# Side-chain substitutions in a nanobody against a Sinirhodobacter HPt domain

A largely helical site that mixes exposed nonpolar groups with acidic and basic side chains poses a chemical problem: a binder must cover the former without stranding the charges of the latter. Here the site belongs to an HPt domain-containing protein from Sinirhodobacter, and the binder is a nanobody. All structures and outcomes below are predictions, with no affinity measurements behind them.

Target sequence: MGTVSSIRIEEGVRVDPDRVLRLAARLGRIDAAHLISATRQDLIEQFARIELAVGQGDAGQAAWTAVEVERLADQVGMIGLARVARDLQDCCARDDRPALEAVTARLIRIGERSLSAMGVLAGRRG

Starting nanobody sequence: QVQLVESGGGSVQAGGSLRLSCAASGNIDDNFVIGWFRQGPGKEREGVASILLSKDITYYTDSVKGRFTISQDNAKNTIYLQMNSLKPEDTAMYFCAGMEFNPNTFLDVSEFKYWGRGTQVTVSS

The two are predicted to dock like this:
């Protein structure tokens, strides 16, 4: 039921605010904002690629793309998204199509929520 | 500095099987990809299969799906290509190659930086 993000009805949406602060401390506010914005756009593109690959039955492409989603999510502290991306990789390895479709839907849902949460967090510290 | 040495090539009749090995040594990090490529007579080098070593995630070109399997033995730093149901069209020099992980490509010859010398596979009808 509950999540680390304190949202009792949402699961898997976890964003590490310390990671955003560390990016700003290392890069400066403007460069960190550009990196976060570029990462958000890249993630949106990767979500679309995963949906297409799964729809075409291309589990290899889906797994390859999910590796990048995990890396990008981890880079900006989207812990919940990174975990779902790993789950998707595991589903691809098992060639379990119903599970793959279910986890893909979850990845898109968690991904969109994670992008929204990141936008609010970055704006508040902005 | 990564070194790659292929072995296991040979001649076989159509429908037969061969297993190629790629012995990898040197400074291999977590995001390293090993691929198998082939070059037939008068043709350009093309990708066959690749594997992301840290995740054991594989990719195959369409013409070999279901017939070839790429795998690894981490204890021996060896990557294998099991080739079943071989066809005359599979006749080629086979190369083992390496690159750092790139999300945009799995088998682009231009992205692979390290190359072995190749091993010949000949499939007779």
């Amino acid at each position: 039921m509950g999540t680390v993000s304190s949202i009792r009805i949402e699961e898997g949406v976890r964003v590490d605010p310390d990671r955003v602060l560390r990016l700003a401390a290392r890069l400066g506010r403007i460069d960190a904002a550009h990196l976060i914005s570029a990462t958000r756009q890249d993630l949106i593109e990767q979500f679309a690629r995963i949906e297409l690959a799964v729809g075409q039955g291309d589990a290899g492409q889906a797994a390859w793309t999910a590796v990048e989603v995990e890396r990008l999510a981890d880079q900006v502290g989207m812990i919940g998204l990174a975990r779902v991306a790993r789950d998707l990789q595991d589903c691809c390895a098992r060639d379990d199509r119903p599970a793959l479709e279910a986890v893909t839907a979850r990845l898109i849902r968690i991904g969109e929520r994670s992008l929204s949460a990141m936008g609010v967090l970055a704006g508040r510290r902005g | 500095q990564v070194q790659l040495v292929e072995s296991g090539g040979g001649s076989v009749q159509a429908g037969g099987s061969l297993r190629l090995s790629c012995a990898a040594s040197g400074n291999i990090d977590d995001n390293f990809v090993i691929g198998w490529f082939r070059q037939g007579p008068g043709k350009e080098r093309e990708g066959v299969a690749s594997i992301l070593l840290s995740k054991d995630i594989t990719y195959y070109t369409d013409s070999v799906k279901g017939r070839f399997t790429i795998s690894q033995d981490n204890a021996k730093n060896t990557i294998y290509l099991q080739m079943n149901s071989l066809k005359p069209e599979d006749t080629a020099m086979y190369f083992c190659a390496g690159m750092e992980f790139n999300p945009n490509t799995f088998l682009d010859v231009s992205e692979f930086k390290y190359w072995g010398r190749g091993t010949q596979v000949t499939v007779s009808s």

Numbering is sequential along each chain and follows no antibody scheme. Each variant is built on and compared with the baseline, the best design up to that point.

## 1. I57V

Shortening the binder's CDR2 residue I57 to valine is computed to be favorable. Isoleucine lies against target A63 and Q89, whereas valine meets A63, W64 and V67. Binder Y59 also gains contact with target W64, while binder L52 loses it. The smaller branched side chain apparently settles better onto this nonpolar patch. I57V enters the baseline.

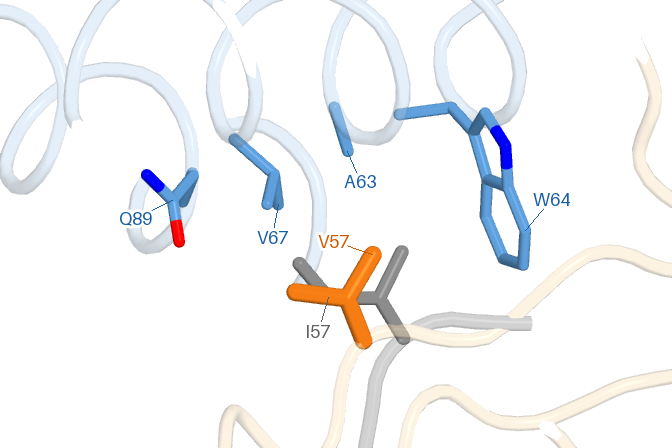
I57V with target A63, W64, V67 and Q89, showing the old side chain in gray, the new one in orange and target residues in blue. Dashes in these pictures mark polar contacts in a single prediction; the text goes by what most predictions agree on, which may be fewer bonds.

## 2. L52V and F106Y

With L52V in CDR2 and F106Y in CDR3, predicted affinity is higher. Position 52 trades target V67 for W64, and the ring at 106 keeps W64 but leaves Q61. Elsewhere, binder V57 reaches target Q89 and binder F101 reaches target E68. The loops may fit more closely around the tryptophan, but neither substitution can be credited alone. Both are carried forward.

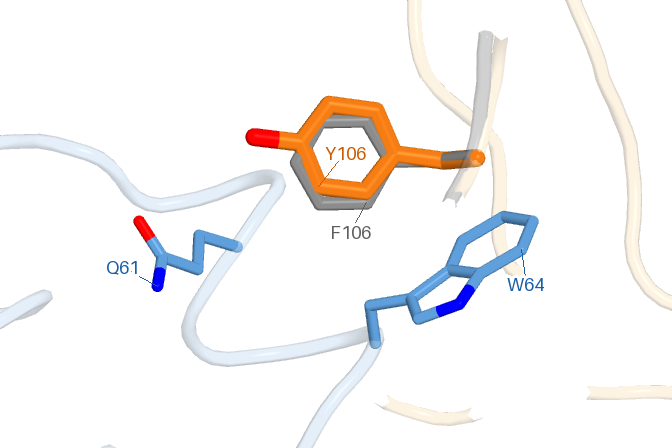
F106Y with target Q61 and W64.

## 3. V57A

Trimming CDR2 position 57 further, to alanine, is far inferior by the score. The baseline valine touches target A63, W64, V67 and Q89, and the variant cannot be placed reliably on the target. A lone methyl group probably leaves this patch underfilled. With isoleucine also behind valine, the position seems to favor an intermediate size. V57 stays.

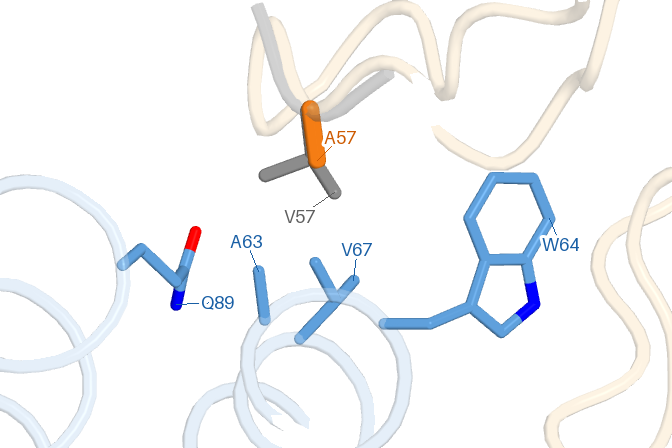
V57A overlaid on the earlier design's pose, with target A63, W64, V67 and Q89.

## 4. K55L

Predicted affinity is much lower for K55L, in CDR2. The lysine rests against target V67, forms a salt bridge with E70 and has a backbone hydrogen bond with R86, despite lying near that arginine's like charge. No dependable binding geometry emerges for leucine. It could supply nonpolar contact but cannot pair with a carboxylate, so the lost salt bridge is a plausible cause. K55 is retained.

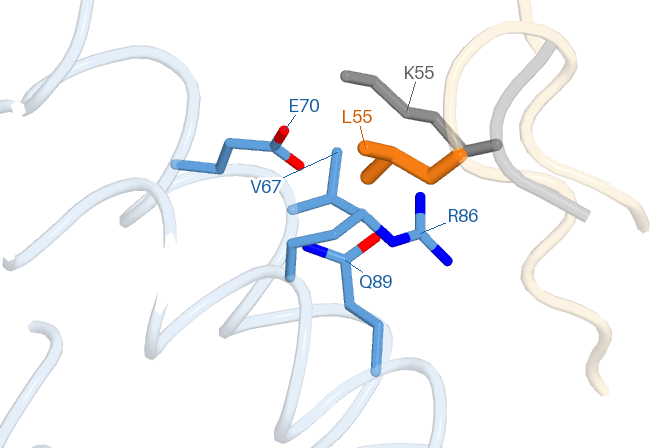
K55L superposed on the earlier design's pose, with target V67, E70, R86 and Q89.

## 5. N102R

The CDR3 substitution N102R is computed to be unfavorable. Either residue has a backbone hydrogen bond with target W64, and arginine adds no salt bridge. Binder S50 and M99 gain contact with W64, and binder N104 with target R49. However, binder V57 loses its contact with W64, and binder T105 its backbone hydrogen bond to that residue. The long side chain may unsettle the surrounding fit. The baseline keeps N102.

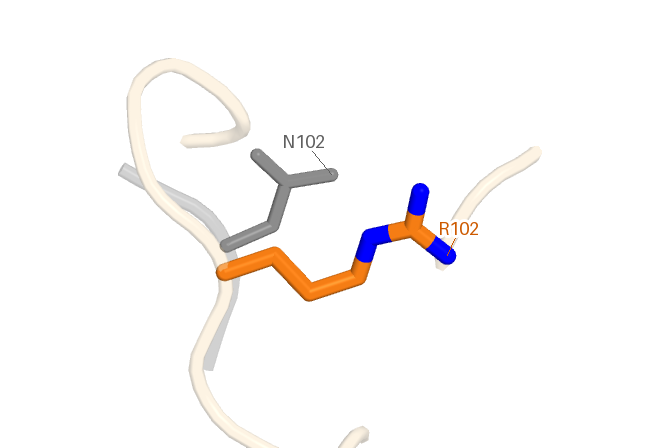
N102R, with no target residue near enough to be drawn.

## 6. N104D

N104D, also in CDR3, leaves predicted affinity essentially unchanged. A hydrogen bond to target R49 becomes a salt bridge with the same residue. Burying a carboxylate costs more desolvation than burying an amide, which may cancel the benefit of the ion pair. The substitution is not adopted.

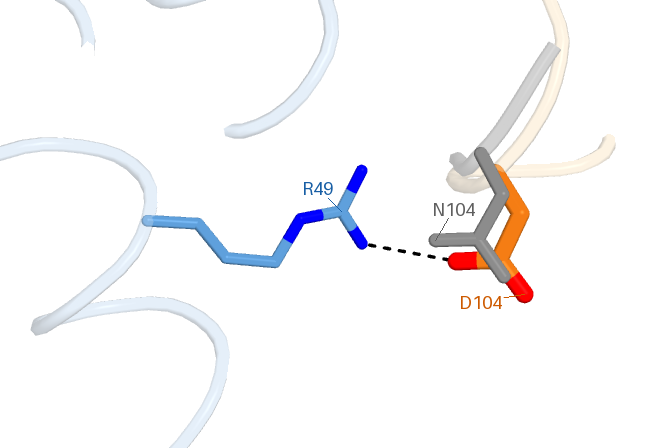
N104D with target R49.

## 7. V33I

Enlarging V33 in CDR1 to isoleucine is computed to be strongly unfavorable. Valine sits against target W64, while the isoleucine variant's placement is uncertain. Both side chains are nonpolar and β-branched, which suggests that there is too little room for the extra carbon. V33 remains.

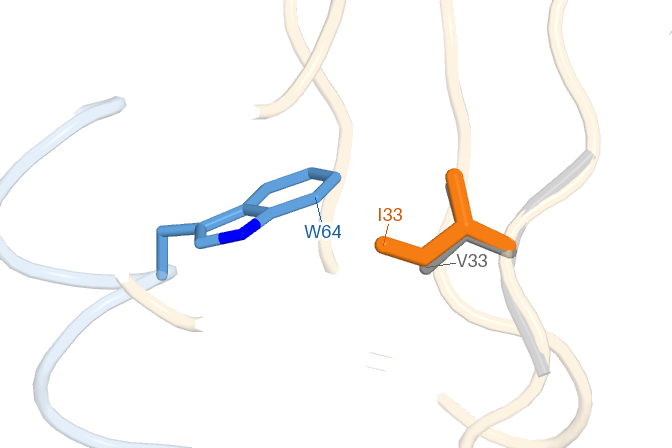
V33I with target W64.

## 8. T105L

The CDR3 variant T105L is inferior by the score. Threonine has a backbone hydrogen bond with target W64, whereas leucine only grazes that residue. A side-chain change can move the main chain, and the small, polar threonine may support a loop shape that leucine does not. T105 is kept.

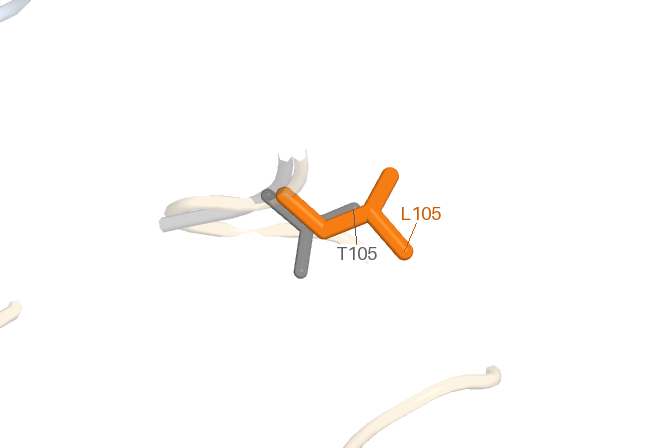
T105L, with no target residue within drawing range.

## 9. N104Y

Tyrosine in place of CDR3 residue N104 gives higher predicted affinity. Asparagine hydrogen-bonds to target R49. Tyrosine instead lies against R49 and hydrogen-bonds to target E45 and Q46. Its ring offers a broad face to the arginine while carrying a hydroxyl farther along the helix, a combination that likely explains the gain. N104Y joins the baseline.

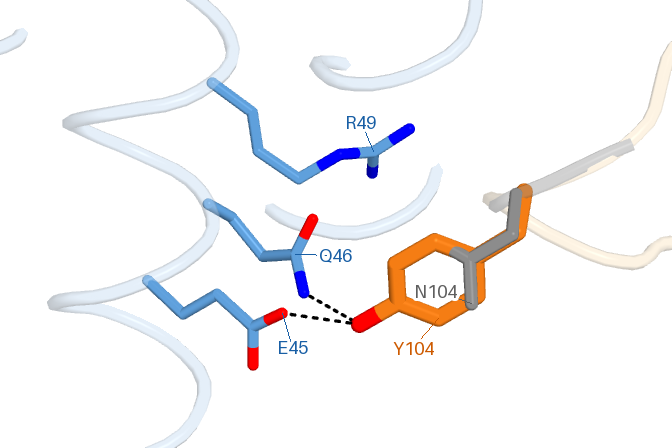
N104Y with target E45, Q46 and R49.

## 10. P103R

Replacing P103 in CDR3 with arginine lowers predicted affinity. Proline contacts target E68 and has a backbone hydrogen bond with R49. Arginine keeps the E68 contact and forms salt bridges with target D42 and E68, but it loses the R49 bond and approaches the like charge of target R71. Binder Y104 also loses its hydrogen bond to target Q46. These costs, perhaps with the loss of proline's rigidity, appear to outweigh the new ion pairs. P103 stays.

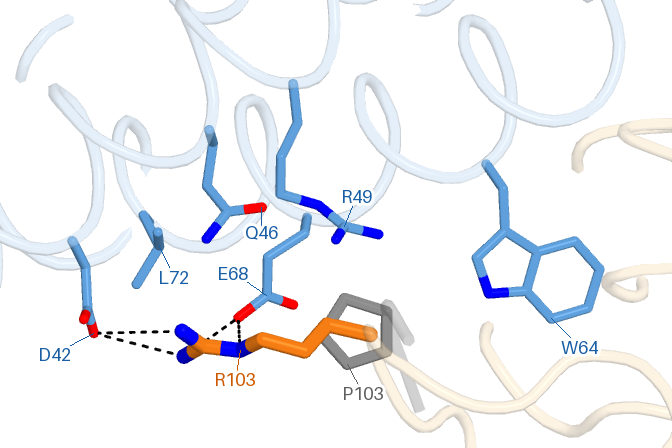
P103R with target D42, Q46, R49, W64, E68 and L72.

## 11. Y59F and F101Y

Together, Y59F in CDR2 and F101Y in CDR3 are far inferior by the score. In the baseline, binder Y59 meets target G60 and W64, and binder F101 covers target W64, V67 and E68. The variant has no trustworthy docked arrangement. One ring loses a hydroxyl and the other gains one, and either change or both could be responsible. Neither is carried forward.

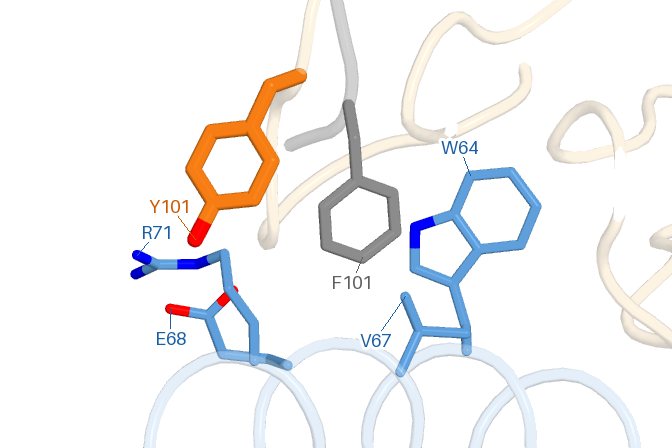
F101Y overlaid on the earlier design's pose, with target W64, V67, E68 and R71.

## 12. Y104V

Y104V, in CDR3, is computed to be highly unfavorable. Valine preserves the contact with target R49 but gives up tyrosine's hydrogen bonds to E45 and Q46. It is short and has no polar side-chain group, so nonpolar contact with the arginine alone seems insufficient. Y104 is retained.

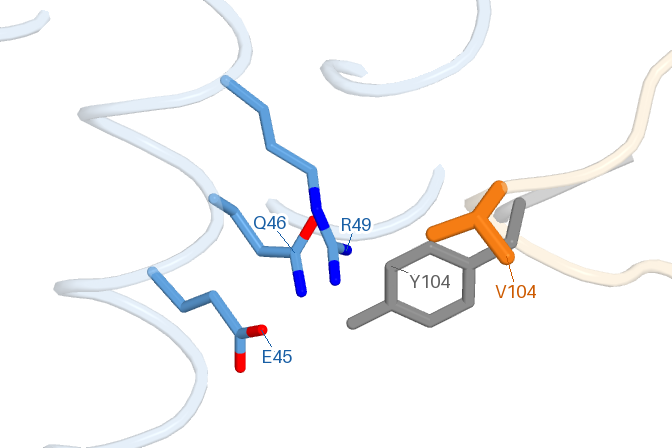
Y104V with target E45, Q46 and R49.

## 13. S50F

For S50F in CDR2, predicted affinity falls sharply. Serine makes only marginal contact with target W64, and with phenylalanine the complex is no longer modelled with confidence. The gap beside the tryptophan is probably too small for a phenyl ring. S50 remains.

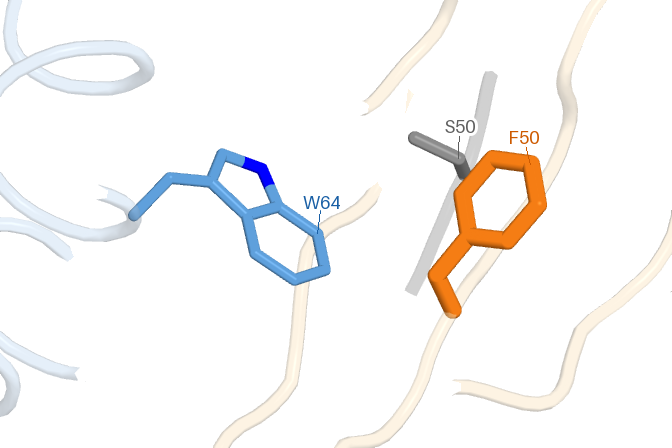
S50F with target W64.

## 14. E111K

The charge reversal E111K in CDR3 is superior by the score. Neither glutamate nor lysine makes a persistent contact with the target, so the contacts do not explain the result. Longer-range electrostatics or an effect on loop shape is possible. E111K enters the baseline.

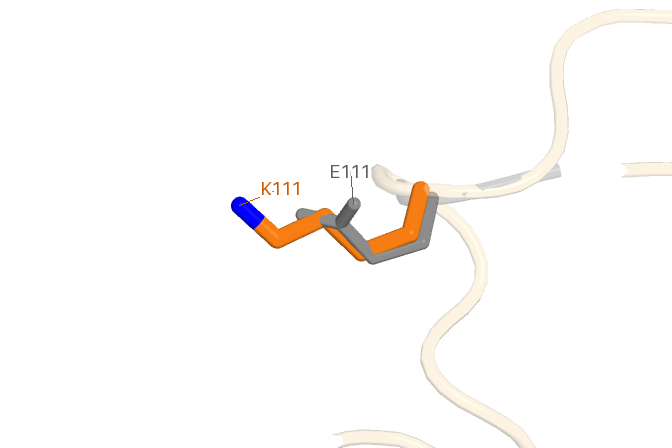
E111K, with no target residue close enough to appear.

## 15. Y104Q

Glutamine at CDR3 position 104 is computed to be unfavorable. It still lies against target R49, but tyrosine's hydrogen bonds to E45 and Q46 are gone. Since glutamine can form hydrogen bonds, polarity alone seems not to suffice, and tyrosine's reach and rigidity probably matter too. The baseline is unchanged.

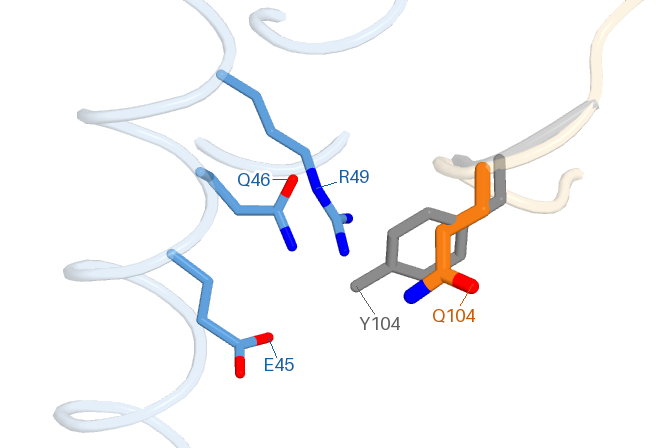
Y104Q with target E45, Q46 and R49.

## Final design and preferences of the site

The best design is variant 14, which carries L52V, I57V, N104Y, F106Y and E111K. It is far superior to the starting nanobody by the score, and its interface is predicted with confidence.

Final nanobody sequence: QVQLVESGGGSVQAGGSLRLSCAASGNIDDNFVIGWFRQGPGKEREGVASIVLSKDVTYYTDSVKGRFTISQDNAKNTIYLQMNSLKPEDTAMYFCAGMEFNPYTYLDVSKFKYWGRGTQVTVSS

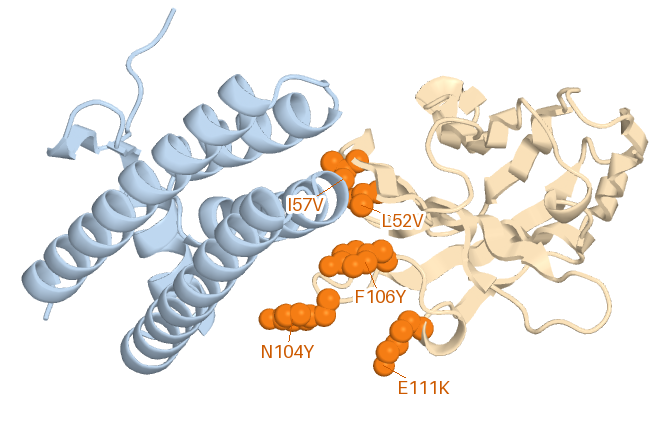
The whole final complex, with the target in pale blue, the binder in pale orange and side chains that differ from the start as orange spheres.

The predictions favor a close-fitting, mostly nonpolar enclosure of target W64 and its neighbors A63 and V67. On the binder, this comes from valines at 33, 52 and 57, a small serine at 50, and aromatic rings at 59, 101 and 106, although 52, 59, 101 and 106 were varied only in pairs. In CDR3, N102, P103 and T105 maintain backbone hydrogen bonds with target W64 and R49.

At the polar edges, the predictions favor lysine at binder position 55, paired with target E70, and tyrosine at 104, spanning target E45, Q46 and R49. Lysine is also preferred to glutamate at binder position 111, for reasons that remain unclear.

The changes to avoid, on these predictions, are added bulk at binder positions 33 and 50, alanine at 57, leucine at 55 or 105, arginine at 102 or 103, replacement of the tyrosine at 104, and Y59F combined with F101Y. New salt bridges bring no computed gain at 103 or 104, where fit and well-placed hydrogen bonds appear to matter more.